The target is the signal transduction histidine kinase subgroup 3 dimerisation and phosphoacceptor domain-containing protein from Pseudonocardiaceae.

Target sequence: MNGRPGPLLRRVGGWPTRLRPPSPRTARLRHDLEQAVHDGPALRTSALALELGLLAVTVTDPCLRDRVEAVQDTVREVIDDLRAVGEALYPPVLTGAGVEPALRSVAERRDITLDLRGPTEHLDRRARVRTCLLIADHLRTLAPGSAARVRVAVGRRFARVRITSDEPGQARRRHWAVVRCG

Starting minibinder: MSREEEKELVLKILNRLFDRFSDELDPIVVRILKVIDDDDKRLIVEFFERLKKKIKEEVEEIVNL

Every structure and binding outcome here is a computed prediction, not a measurement.

Is binding lost with R3Y+F48I+I62Y? In the starting binder, our first template, R3 forms a salt bridge with target D61, F48 rests against target P41, and I62 against target R67. Yes, predicted binding declines sharply. The candidate cannot be placed reliably on the target, and no single mutation can be blamed.

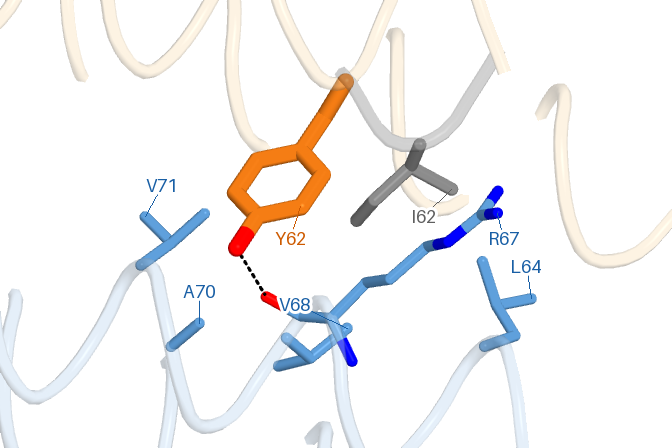
I62Y near target L64, R67 and V71, with the old side chain in gray, the new one in orange and target residues in blue. Here and below, any dashes link polar atoms that lie close in one sampled model; the description keeps to bonds found in a majority of the models.

How would affinity compare if the template carried R20G+E24D+I62V? Binder R20 pairs with target E51, E24 only grazes target R44, and I62 leans on target R67. Predicted affinity is higher, and this becomes the template. G20 gives up the E51 salt bridge, but D24 forms one with R44 and touches target P41, while V62 stays on R67. The binder also shifts, bringing its L9 and V10 against target L55. Removing an arginine near R44 while pairing an acid with it may help, though the three effects cannot be separated.

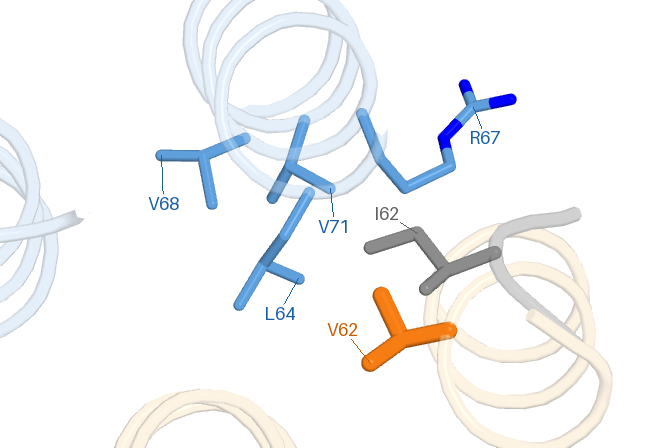
I62V beside target L64, R67, V68 and V71.

Would L17F make the binder better? Its L17 lies against target T45 and L48. Probably, yes: predicted binding improves, and the mutation is carried forward. F17 keeps those neighbors and adds target R44, while the backbone of binder G20 gains a hydrogen bond to that arginine. The broader ring plausibly covers this patch more fully than leucine.

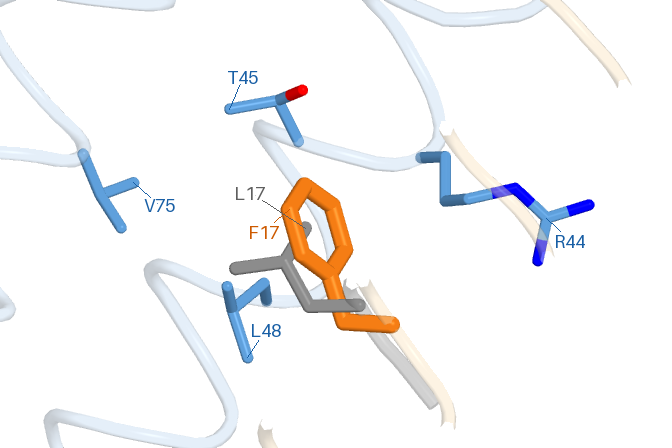
L17F among target R44, T45 and L48.

What does V10I+V35L+I44T do to binding? Binder V10 touches target L55, L64 and V68, V35 touches target T26 and L29, and I44 has no lasting partner on the target. The set enhances predicted binding and joins the template. I10 extends its reach to target V59, L35 moves onto target L33, and T44 stays out of contact. Slightly larger hydrophobic side chains may fit these greasy patches better, but no mutation can be credited individually.

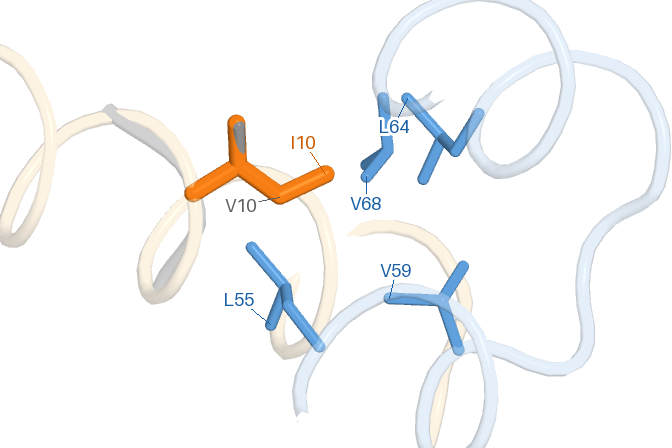
V10I among target L55, V59, L64 and V68.

Does L43Y+K54R+E61G cost any binding? Binder L43 makes no regular contact, K54 forms salt bridges with target E77 and D81, and E61 forms one with target R67. No, predicted binding is preserved, and the template stays. R54 holds both acids, as expected of another long, positive side chain, and Y43 finds no partner. G61 loses its salt bridge, which seems dispensable in this combination.

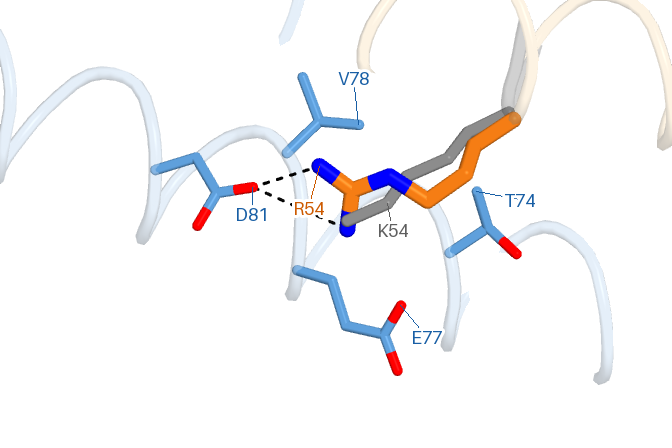
K54R next to target E77 and D81.

Imagine a binder that differs from the template only by L35K, replacing the leucine that meets target L33. How would its affinity compare? It is predicted to be lower, so the leucine stays. K35 touches target L29 instead and comes close to target R25. Trading a hydrophobic contact for two nearby positive charges is the likely cost.

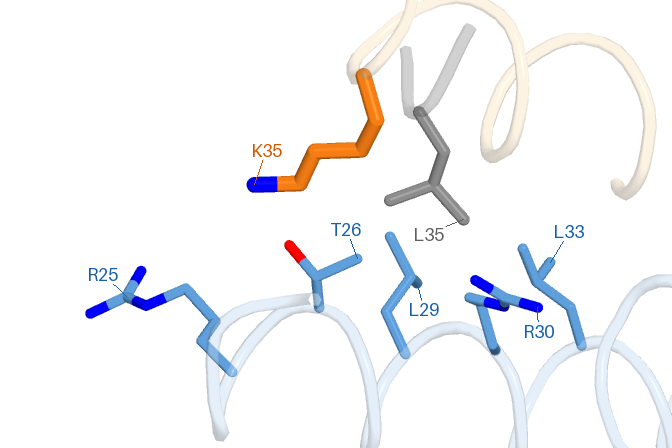
L35K near target R25, L29 and L33.

Is L25A an improvement? Binder L25 sits against target P41. Probably not; the prediction looks far worse. Alanine no longer reaches the proline, and the damage spreads: binder F21 loses target V78 and L82, and binder L14 loses target L48. This suggests that L25 supports the surrounding hydrophobic packing as well as making its own contact.

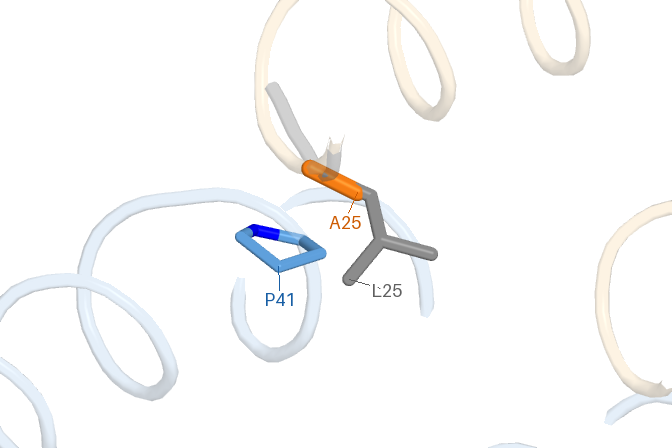
L25A opposite target P41.

What happens with L43Y+L51M+K56A? Binder L51 touches target D81 and L82, while L43 and K56 have no consistent partners. Predicted binding is essentially unchanged, and so is the template. M51 keeps both contacts and adds target V78, while Y43 and A56 remain unengaged. Methionine seems an adequate hydrophobic substitute here, with no evident advantage.

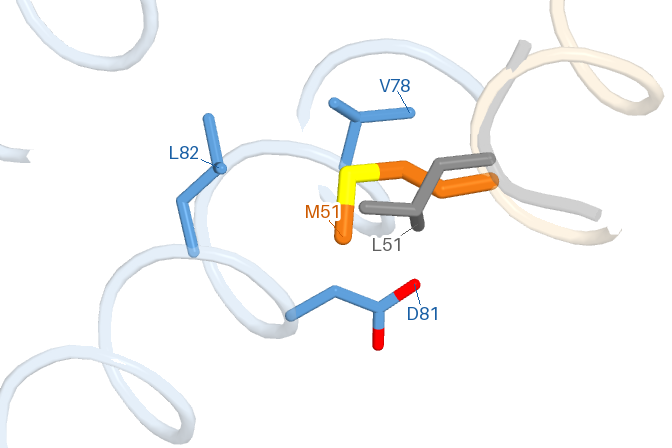
L51M beside target V78, D81 and L82.

Is binding lost with D23R+K34E+D40L? None of these binder residues regularly touches the target in the template. Yes, predicted binding declines, and the candidate is dropped. R23 brings a positive charge near target R44, E34 brushes target R25 and L29, and L40 meets target R30 and L89. Meanwhile, binder L14 loses target L48. Charge repulsion or disturbed packing could be responsible, but this candidate cannot tell us which.

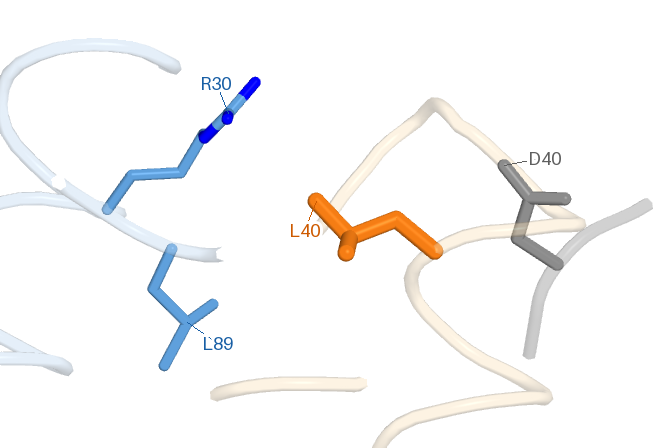
D40L near target R30 and L89, with the old binder laid onto the new pose.

How would a version with I13V+D40L+L43Y compare? Binder I13 lies against target E51 and L55, while D40 and L43 lack stable contacts. Its predicted affinity is much lower than the template's. V13 keeps its neighbors, L40 reaches target A88 and L89, and Y43 hydrogen bonds to the backbone of target A84. However, binder D37 and D39 now approach target D137, putting like charges together. D40L, shared with the previous candidate, is a suspect.

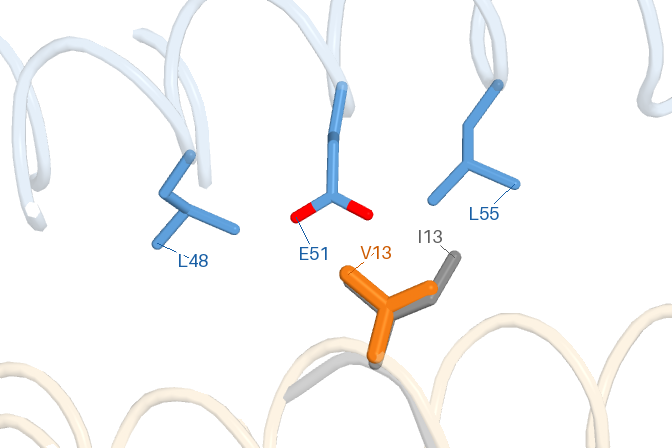
I13V beside target L48, E51 and L55.

Would D40L alone make the binder better? It replaces an aspartate with no persistent target contact. Probably not; predicted binding is far worse. L40 touches target L89, while binder L14 again loses target L48. This mutation is enough to do harm and could account for the previous two declines. The contacts do not fully explain why; perhaps the aspartate stabilizes the start of the binder's second helix, or leucine draws the binder into a poorer position.

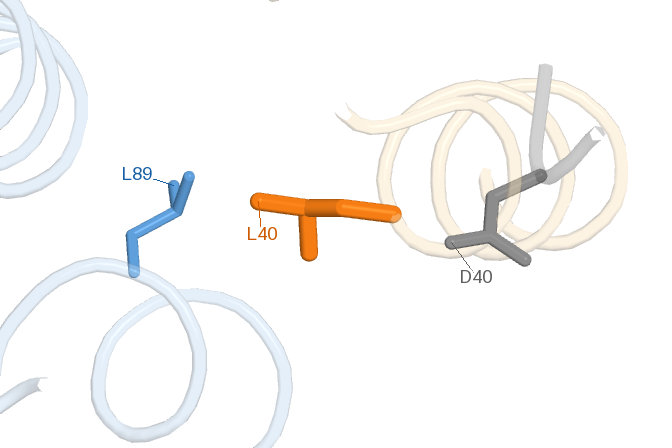
D40L near target L89, with the old binder laid onto the new pose.

What does I13V do on its own? It shortens the binder side chain that meets target E51 and L55. It leaves predicted binding about the same, and the template keeps isoleucine. V13 retains both contacts, although binder I10 loses L55. Either branched hydrophobic residue seems to suffice, which further implicates D40L in the decline with I13V+D40L+L43Y.

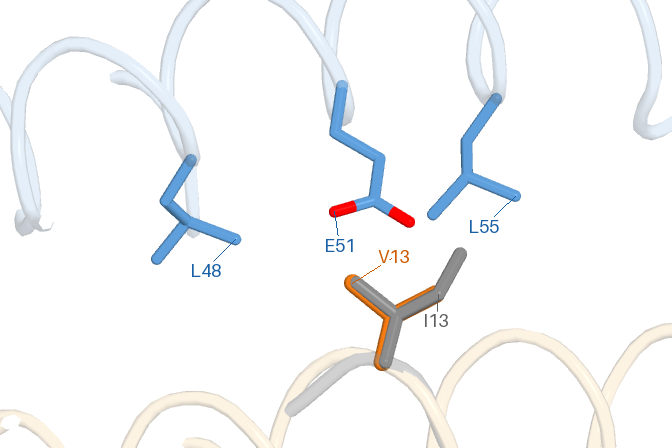
I13V alone, beside target L48, E51 and L55.

Does binding suffer with I32A+L51M+V59I? Binder I32 touches target L33 and L89, L51 touches target D81 and L82, and V59 has no regular partner. Yes, predicted binding falls, so the template stands. A32 loses L89 and hardly reaches L33, M51 again adds target V78, and I59 stays out of contact. Since L51M was tolerated in another combination, lost bulk at position 32 is the likeliest cause, though it is not isolated.

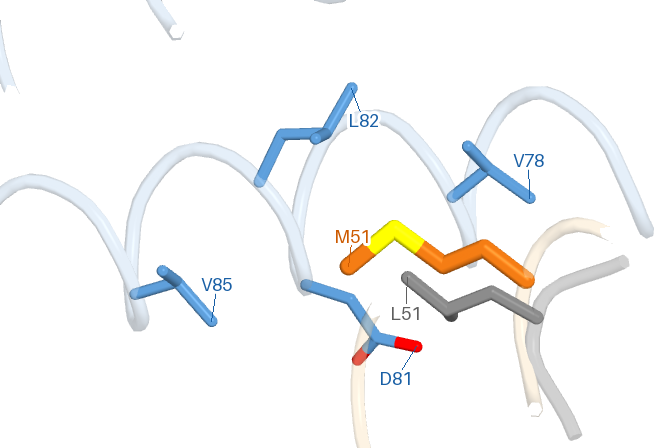
L51M among target V78, D81, L82 and V85.

Picture the template with E6D+F17V+F48D: how does affinity compare? Binder E6 hydrogen bonds to target T60 and the backbone of T60 and D61, F17 covers target R44, T45 and L48, and F48 touches target V85. Predicted affinity is far lower, and no convincing bound arrangement emerges. Shortening the glutamate, shrinking F17 or putting a charge at hydrophobic position 48 could each contribute.

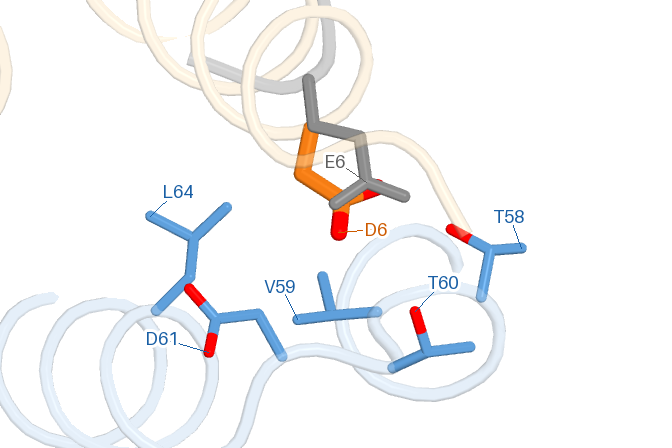
E6D by target V59, T60 and D61.

Would G20W+I28D+F48D help? The backbone of binder G20 hydrogen bonds to target R44, I28 rests on target A36, V37 and P41, and F48 meets target V85. Probably not; the prediction is much worse, and where the candidate would sit is uncertain. Tryptophan may crowd R44, and aspartates are poor partners for nonpolar surfaces, but these remain inferences about a combined change.

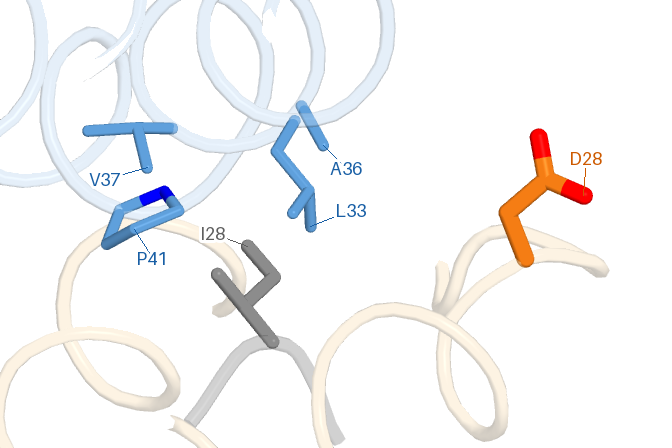
I28D near target A36, V37 and P41, with the variant laid onto the earlier design's pose.

What is the effect of D23R+D24E+V30E? Binder D24 touches target G40 and P41 and pairs with target R44, while D23 and V30 have no settled contacts. Predicted binding is roughly unchanged, and the template is kept. E24 preserves the salt bridge, and E30 finds no partner. R23 again approaches R44, and binder G20 loses its hydrogen bond there, with no clear net penalty. Either acid appears workable at position 24.

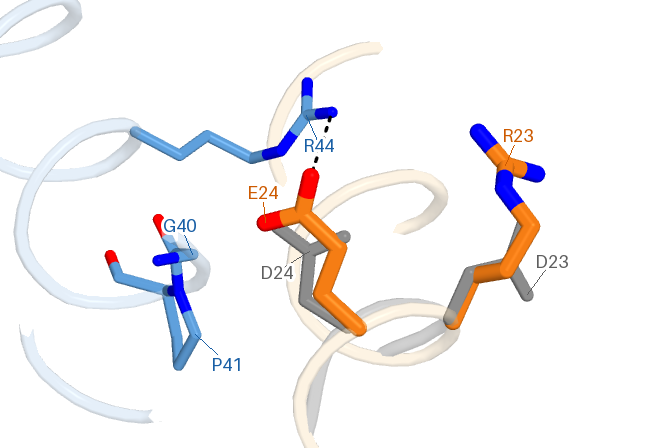
D24E and D23R around target G40, P41 and R44.

The best design overall is the fourth candidate, carrying V10I+L17F+R20G+E24D+V35L+I44T+I62V. Its interface is modelled with confidence, and it is predicted to bind far better than the starting binder.

Final sequence: MSREEEKELILKILNRFFDGFSDDLDPIVVRILKLIDDDDKRLTVEFFERLKKKIKEEVEEVVNL

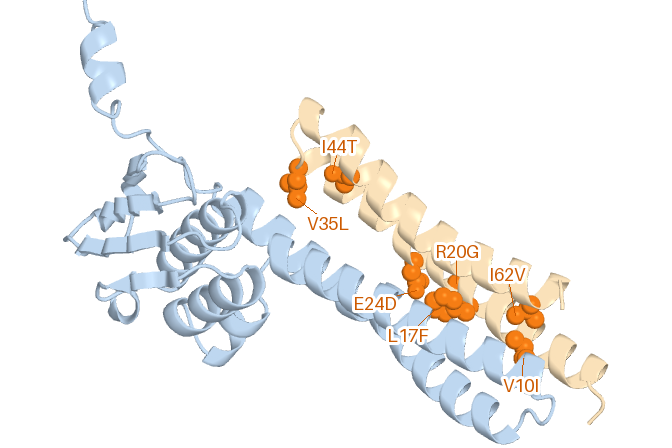
The final complex, with the target in pale blue, the binder in pale orange and side chains that differ from the start as orange spheres.

The predictions favor a long hydrophobic face against this target's helices. On the binder's first helix, that means isoleucine at 10 against target L55, V59, L64 and V68, isoleucine or valine at 13, and phenylalanine at 17 over target R44, T45 and L48. The face continues through binder L14 and F21 to L25 and I28 at target P41, then I32 and L35 at target L33. On the second helix, binder F47 and F48 meet target V85, and leucine or methionine at 51 meets target L82. Of these choices, F17, L25 and L35 have the clearest support from single mutations.

Around that face, the favored design matches charges: an acid at binder position 24 for target R44, with a small glycine nearby at 20, and lysine or arginine at 54 for target E77 and D81. Binder R3 and E6 hold the target's T60 and D61 loop, and E58 pairs with target R67, though none of these three is tested alone.

The predictions argue against alanine at binder position 25, lysine at 35 and leucine in place of D40, even though that leucine adds a contact. Less directly, because the evidence comes from combined mutations, they discourage shrinking I32 or putting acids at 28 and 48.